# Shaping a helical minibinder against a carboxymuconolactone decarboxylase family protein

Target, a carboxymuconolactone decarboxylase family protein from Actinoplanes: MSHISLPEQVPGLIALATQYPETAGPLFALAEAVLRGPSPLSAGERELIAAYVSERNQSVFCRESHRATARFLLPDPGLIDRLGGPEGTQAAGEKLAALLAIAEAVTQGGSHVTPALIERARQAGADERTLHDTVLTAAIMCMYNRYVDGLGAWAPEDPDHYTAIGESLGSVGYASR

Starting binder, 66 residues: QSEEEREERLKRDKEIIVNMALDYLEYFFKRKLKKAPSSGDGSKEEVDKIRKSYKKTAESLINMLN

A model of the two together, with the target as the first chain:
Amino acid sequence: MSHISLPEQVPGLIALATQYPETAGPLFALAEAVLRGPSPLSAGERELIAAYVSERNQSVFCRESHRATARFLLPDPGLIDRLGGPEGTQAAGEKLAALLAIAEAVTQGGSHVTPALIERARQAGADERTLHDTVLTAAIMCMYNRYVDGLGAWAPEDPDHYTAIGESLGSVGYASR
Amino acid sequence: QSEEEREERLKRDKEIIVNMALDYLEYFFKRKLKKAPSSGDGSKEEVDKIRKSYKKTAESLINMLN
């Protein structure tokens, strides 16, 4: 149940955005720049990182939205599901596993990213830009998670909502049309 | 930036955000209709319920532009 008045039957960040457009514009522009802008990480990989951070923050709407978007964008849609399986993050390969460990540290606090975590990622082939984009993706996702959850925005239970969100974000991104 | 310029930017941003919300709703509506029963008792009633829900939500979003 939301802590403020929001449009009925409009989920999560979408509801907040329609109600408070003066901050929504900048918020979506930031998401577009970070999640769709130039990067050594594919859009699908950045959505996978976003979903992982949202899972660590227990942010249901954001987790399911970014999982669906990652599933739409990644060459192997099943990868997002295997991260929760017996291999854990190693299902994504060592490079992404190292980046996800960095992203998890960001969720605990930026100072929790240690030199050892950075070195692991470098050894796996992450360049400077990849490290930058990983940390920034994780940081902005923490902000969106806290905004959406802090105001109690609706997280639908019917997975068709998230499939539809994933198709929309996967097709057109966060840029206004 | 003048007050009029700020108001026009906000109106444009709101229109863009509402259109993004309507895009998501269109995908959701299509999926619900695709899954709806094609025959049997109550199938037309279920389709009509889905369409009414979509129309209500879409109209609520569009009304926010006013």
């Amino acid at each position: 149940m939301s802590h403020i008045s929001l449009p009925e039957q409009v989920p999560g960040l979408i509801a907040l955005a329609t109600q408070y457009p003066e901050t929504a514009g900048p918020l979506f522009a930031l998401a577009e720049a970070v999640l769709r802008g130039p990067s050594p990480l594919s859009a699908g990989e950045r959505e996978l990182i976003a979903a992982y951070v949202s899972e660590r923050n227990q942010s249901v709407f954001c987790r399911e939205s970014h999982r669906a978007t990652a599933r739409f964008l990644l060459p192997d849609p099943g990868l997002i599901d295997r991260l929760g399986g017996p291999e854990g993050t190693q299902a994504a390969g060592e490079k992404l596993a190292a980046l996800l460990a960095i992203a998890e540290a960001v969720t605990q606090g930026g100072s929790h990213v240690t030199p050892a975590l950075i070195e692991r990622a470098r050894q796996a082939g992450a360049d400077e830009r990849t490290l930058h984009d990983t940390v920034l993706t994780a940081a902005i996702m923490c902000m969106y998670n806290r905004y959406v959850d802090g105001l109690g925005a609706w997280a639908p239970e019917d997975p068709d909502h998230y499939t539809a969100i994933g198709e929309s974000l996967g097709s057109v991104g966060y840029a206004s049309r | 930036q003048s007050e009029e310029e700020r108001e026009e930017r906000l109106k444009r941003d709101k229109e863009i955000i509402v259109n993004m919300a309507l895009d998501y709703l269109e995908y959701f509506f299509k999926r619900k209709l695709k899954k709806a029963p094609s025959s049997g008792d109550g199938s037309k009633e279920e389709v009509d319920k889905i369409r009414k829900s979509y129309k209500k939500t879409a109209e609520s979003l569009i009304n926010m532009l006013n």

The binder's first helix lies across two stretches of the target. One includes the nonpolar target residues I14, A17, P21, A24 and F28; the other includes target D158, D160, H161, A164, E167 and S168. The second helix touches target P7 and T18. Below, target residues are always identified as such, and all others belong to the binder.

All structures and outcomes here are computed predictions, which real binding may not follow. Each design is made from, and compared with, the best so far, called the working design.

## Design 1

K14R/I17M/V18I/Y24M ranks worse than the starting binder and is set aside. Y24 packs against target P11, I14, H161, A164 and I165 and hydrogen-bonds to target H161. Methionine, with neither ring nor hydroxyl, touches only target I14 and S168. This loss plausibly outweighs the new contact between I18 and target T18.

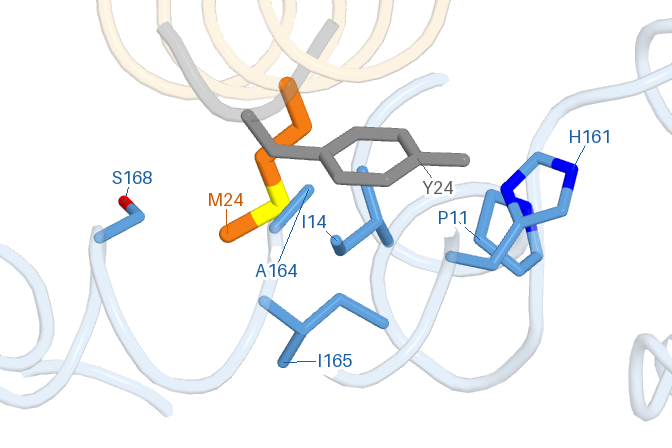
Y24M beside target P11, I14, H161 and I165, with the old side chain gray, the new one orange and target residues blue. Throughout, dashed lines are the polar contacts of just the one model drawn; the text counts only contacts that most of the models share.

## Design 2

F28R/L61E is far less likely to bind, by the model, and is dropped. F28 had rested against target D160 and H161, and L61 against target T18. Charging two nonpolar contacts may be costly, but no reliable binding pose emerges to show which matters more.

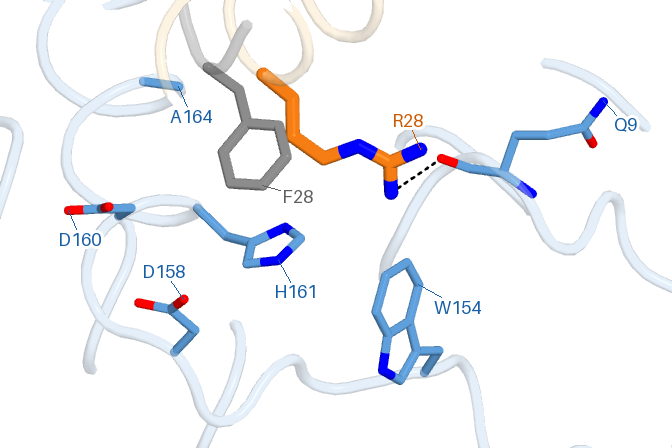
F28R near target D158, D160 and H161.

## Design 3

I17A/Y27F outperforms the starting binder in silico and becomes the working design. Alanine retains contact with target A17 and T18 but gives up target P21 and A24, while D13 now reaches target P21. F27 keeps the tyrosine's packing on target A164, E167 and S168, so the hydroxyl seems dispensable. The smaller residue at 17 may let the helix settle more comfortably.

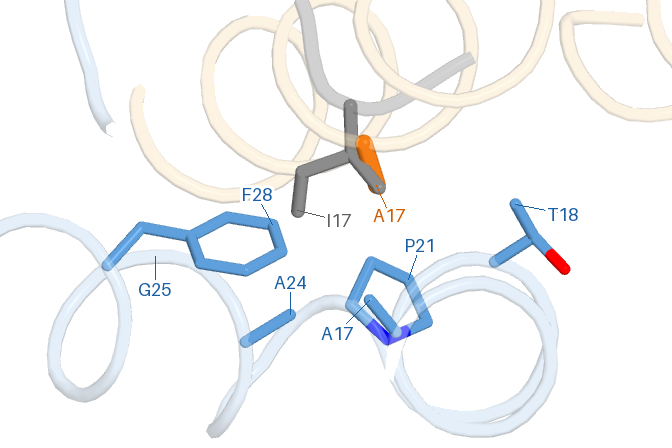
I17A facing target A17, T18, P21 and A24.

## Design 4

A17Y/R31K/K32S/K35R is expected to reduce affinity sharply and is not kept. Y17 touches more of the target than alanine does and hydrogen-bonds to the backbone of target G25. However, M20 loses target Y174 and D23 loses its hydrogen bond to target S168, suggesting that the large ring displaces the helix. The salt bridges from positions 31 and 32 also disappear, although R35 pairs with both target D158 and D160.

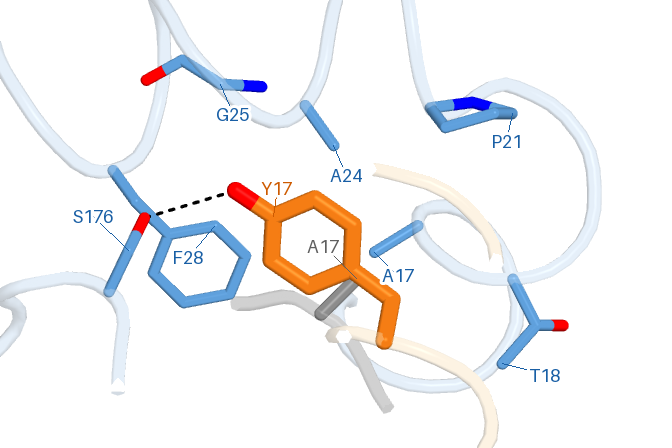
A17Y among target A17, T18, P21, A24, G25 and F28.

## Design 5

K14V/A21Y/F28T/K35R ranks far worse, and the working design stands. The model finds no convincing placement, so explanations are tentative. A21 only grazes target V10, I14 and T18, where tyrosine may not fit, and threonine removes the ring that lay against target H161.

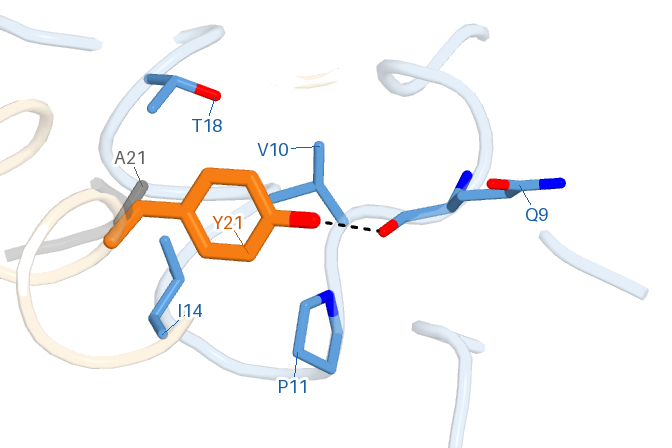
A21Y near target V10, I14 and T18.

## Design 6

I16F/M20V/F28Y/N63K is expected to enhance affinity, and all four mutations are carried forward. Where I16 made only glancing contact, F16 spreads over target A24, G25, F28, A175 and R177, a mostly nonpolar surface suited to a ring. V20 trades target L169 and Y174 for target I14 while keeping target F28 and R177. Y28 preserves the old packing and adds a hydrogen bond to target H161. K63 makes no lasting contact. The gain belongs to the set, since no mutation is tested alone.

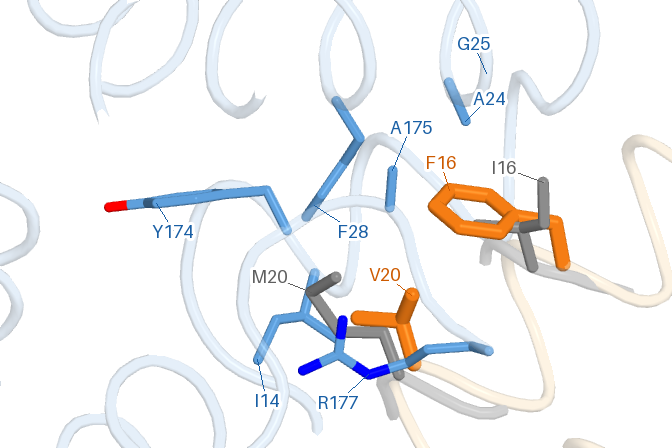
I16F/M20V beside target I14, A24, G25, F28, A175 and R177.

## Design 7

F27L/R31Q ranks about level with the working design and is not adopted. Leucine covers the same target A164, E167 and S168 as phenylalanine, so position 27 need not be aromatic. Q31 gives up the salt bridge to target D160 but packs on target T163 and A164, suggesting that this charge pair is replaceable.

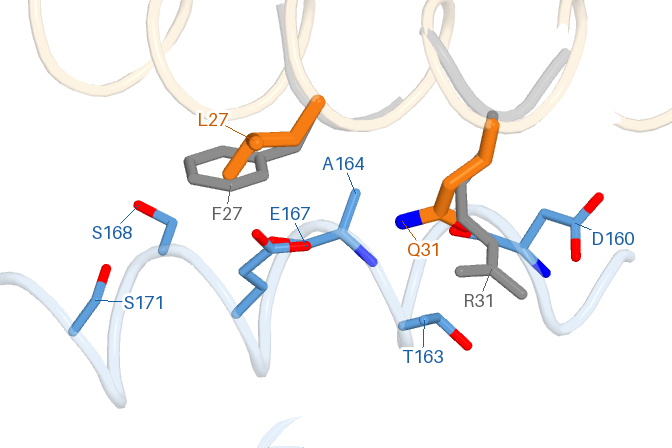
F27L/R31Q along target D160, T163, A164, E167 and S168.

## Design 8

V20T/F27Y/Y28M/K56N underperforms badly in silico and is discarded. Threonine resembles valine in shape but is polar, and it loses target F28 and R177 while only brushing target I14. M28 lacks the hydrogen bond to target H161. Y27 gains one to target E167 but leaves target S168. F16 also slips off target A24 and G25, so the cost is probably shared among several positions.

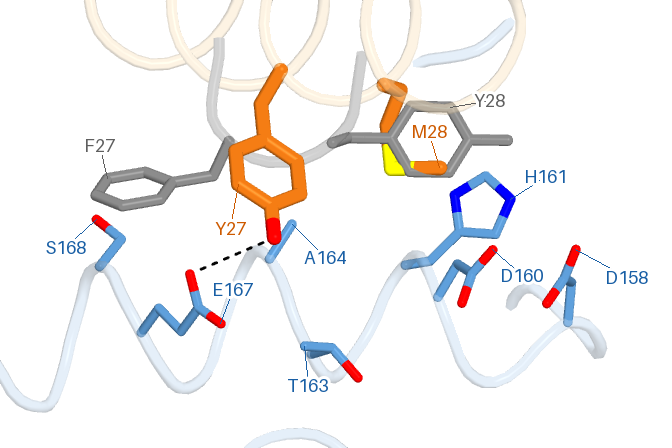
F27Y/Y28M opposite target D160, H161, A164, E167 and S168.

## Design 9

Q1S/D13Q/N19D/E46R leaves predicted affinity essentially unchanged, so the working design stays. Q13 adds a hydrogen bond to the backbone of target E22, and D19 packs on target R177. These gains may be offset as D23 loses its salt bridge to target R177 and V20 loses target I14. Positions 1 and 46 have no persistent target contact.

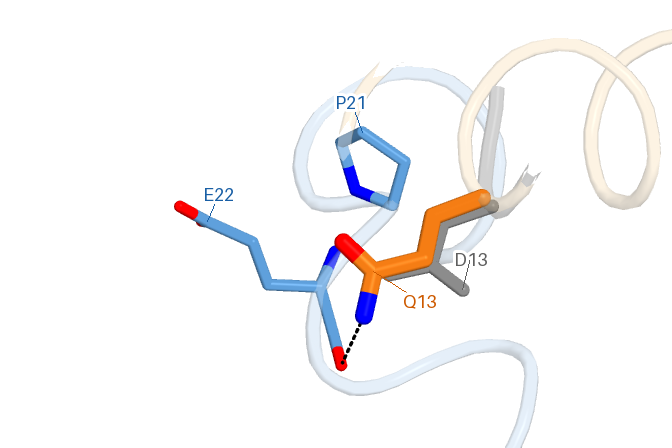
D13Q next to target P21 and E22.

## Design 10

With K14V/F16K, the binder is much less likely to bind, by the model, and the pair is dropped. V14 still touches target P21, as lysine did. K16, however, keeps only target R177 from the broad patch under F16. Uncovering that surface and placing a positive charge beside arginine is the likelier cause.

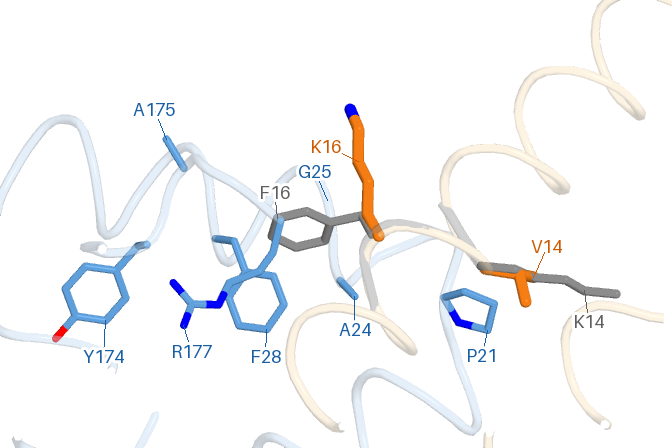
K14V/F16K near target P21, A24, G25, F28, A175 and R177.

## Design 11

A17L/L25V/F27N/M64I ranks far worse and is set aside. L17 extends to target P21, A24 and F28 while F16 loses target A24 and G25, as though the two compete for space. N27 hydrogen-bonds to target S168 but packs only on target A164. I64 retains the contact with target T18, and position 25 stays out of the interface.

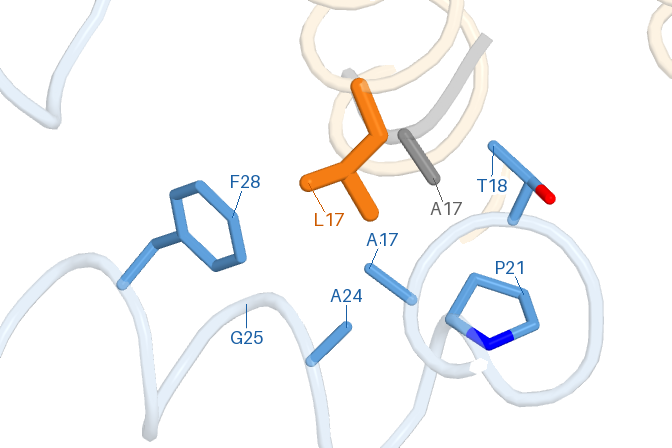
A17L facing target A17, P21, A24 and F28.

## Design 12

A large fall in predicted affinity follows L10M/A17G/A21Q/F27V, which is not kept. M10 loses target E22, and V27 falls short of target S168. G17 scarcely meets target T18, and glycine also tends to destabilize helices. Q21 does pack on target V10 and I14, but it brings a polar amide against nonpolar side chains.

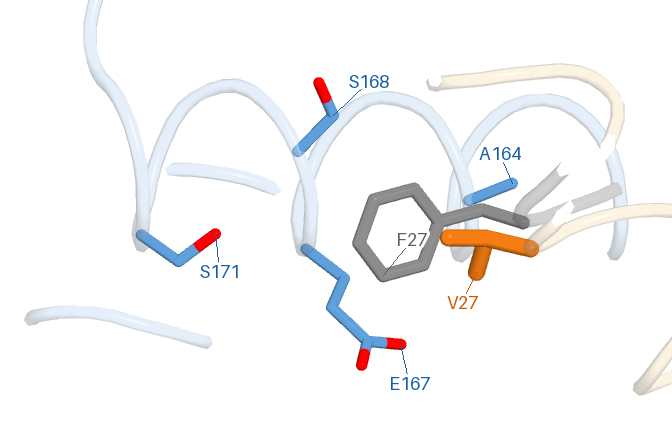
F27V beside target A164, E167 and S168.

## Design 13

D13Q/T57S/S60E/M64Y outperforms the working design in silico and replaces it. M64 touched only target T18, whereas Y64 packs on target P7, T18 and Q19 and hydrogen-bonds to target Q19. S57, E60 and the unchanged L61 now meet target Q9. Q13 again bonds to the backbone of target E22. Because D13Q also appears in the neutral Design 9, the fuller contact of the second helix is the more likely source of the gain.

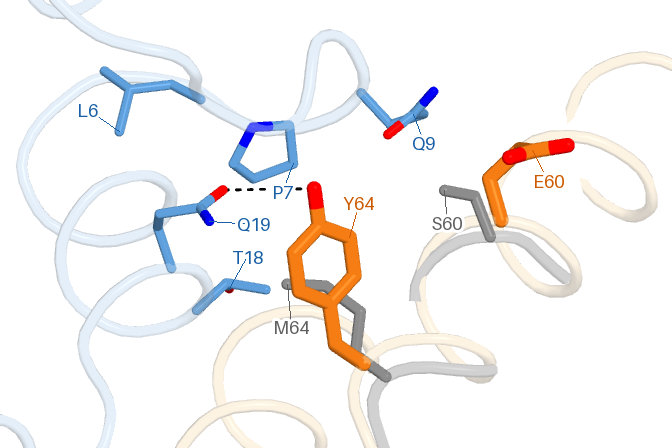
S60E/M64Y against target P7, Q9, T18 and Q19.

## Design 14

F16Q/A17I/F27M/L61M is expected to reduce affinity and is not retained. Q16 exchanges the ring's wide footprint for packing and a hydrogen bond at target S176. I17 reaches target A24 and F28, partly covering the vacated surface, while M27 holds only target A164. M61 adds target P7, evidently without making up the difference.

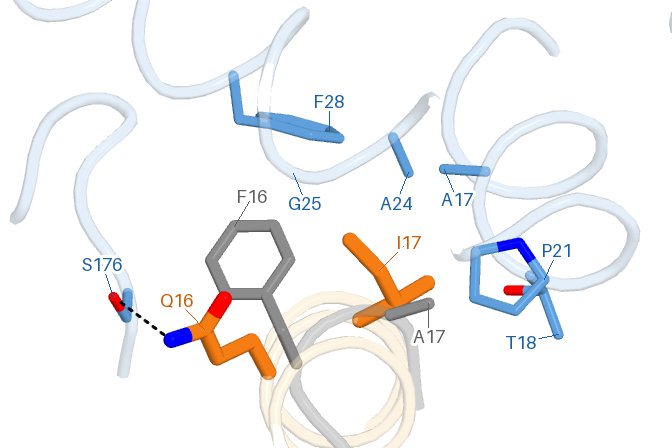
F16Q/A17I near target A17, T18, A24, G25, F28 and S176.

## Design 15

K14I/V20R/A21V/Y28Q falls far behind in silico and is discarded. No dependable pose is predicted. Arginine at 20 would bring charge to target I14 and F28, close to the like-charged target R177, and glutamine at 28 removes the ring from target H161. Either could contribute, as could crowding at 21.

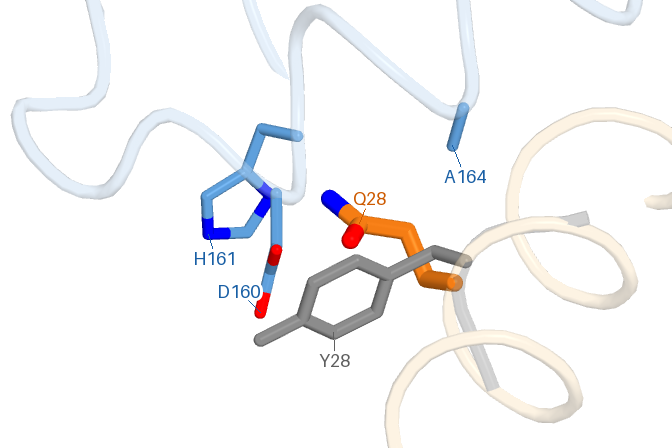
Y28Q laid onto the working design's pose, near target D160, H161 and A164.

## Design 16

K14Q/A21L/Y24A/Y28P ranks far worse, leaving the working design in place. The model cannot position this binder with confidence. Alanine cannot replace the packing of Y24 on target V10, P11, I14 and I165, or its hydrogen bond to target H161. Proline removes a second ring and probably distorts the helix.

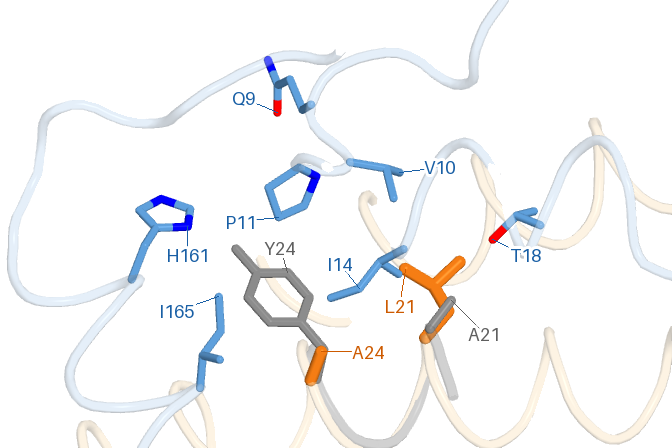
A21L/Y24A near target V10, P11, I14, H161 and I165.

## Design 17

V20I/Y28V/K35M/E60Q is less likely to bind, by the model, and is not adopted. I20 keeps valine's contacts, but F16 loses target A175 and R177, perhaps nudged by the extra bulk. V28 shifts from target D160 to target A164 while still touching target H161, and M35 forfeits the salt bridge to target D160. Q60 gains a hydrogen bond to target Q9, which apparently does not compensate.

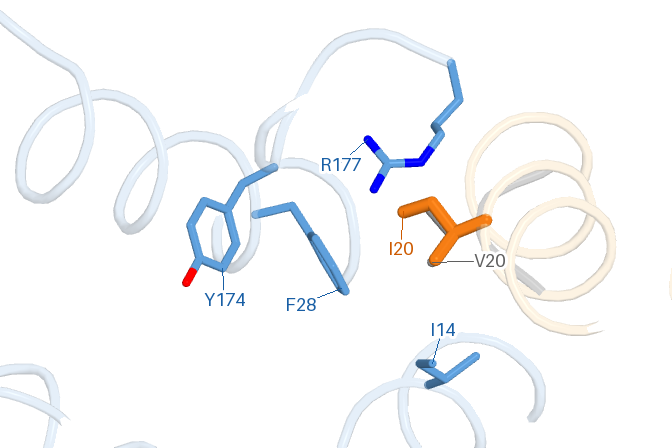
V20I beside target I14, F28 and R177.

## What the target wants from a binder

Design 13 is the best overall. It ranks far better than the starting binder, has a confidently predicted interface, and carries D13Q/I16F/I17A/M20V/Y27F/F28Y/T57S/S60E/N63K/M64Y.

Final binder: QSEEEREERLKRQKEFAVNVALDYLEFYFKRKLKKAPSSGDGSKEEVDKIRKSYKKSAEELIKYLN

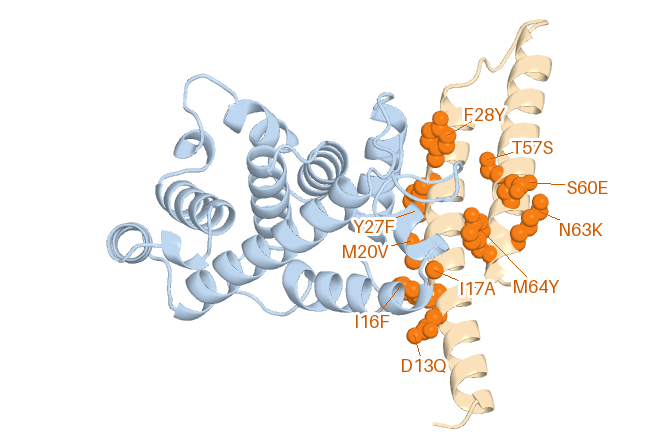
The final complex, with the target pale blue, the binder pale orange and side chains that differ from the start as orange spheres.

Because mutations always come in groups, preferences at single positions are inferences. The predictions favor a first helix with large rings separated by small residues. Phenylalanine at 16 covers the patch around target A24, G25 and F28. Tyrosine at 24 packs on target P11, I14 and I165 and bonds to target H161, which also supports an aromatic ring at 28. Position 27 takes phenylalanine or leucine across target A164, E167 and S168. Between these, alanine suits 17 and 21, and a compact nonpolar valine suits 20.

Around this core, the favored design pairs R31 and K35 with target D160 and D23 with target R177, although R31 appears replaceable. On the second helix, Y64 engages target P7, T18 and Q19, while S57, E60 and L61 gather around target Q9.

The predictions weigh against bulk at 17 or 21, polar or charged side chains at 16 or 20, loss of the rings at 24 or 28, and glycine or proline within the binding helix. An added contact or hydrogen bond seldom appears worthwhile when it costs neighboring residues their packing.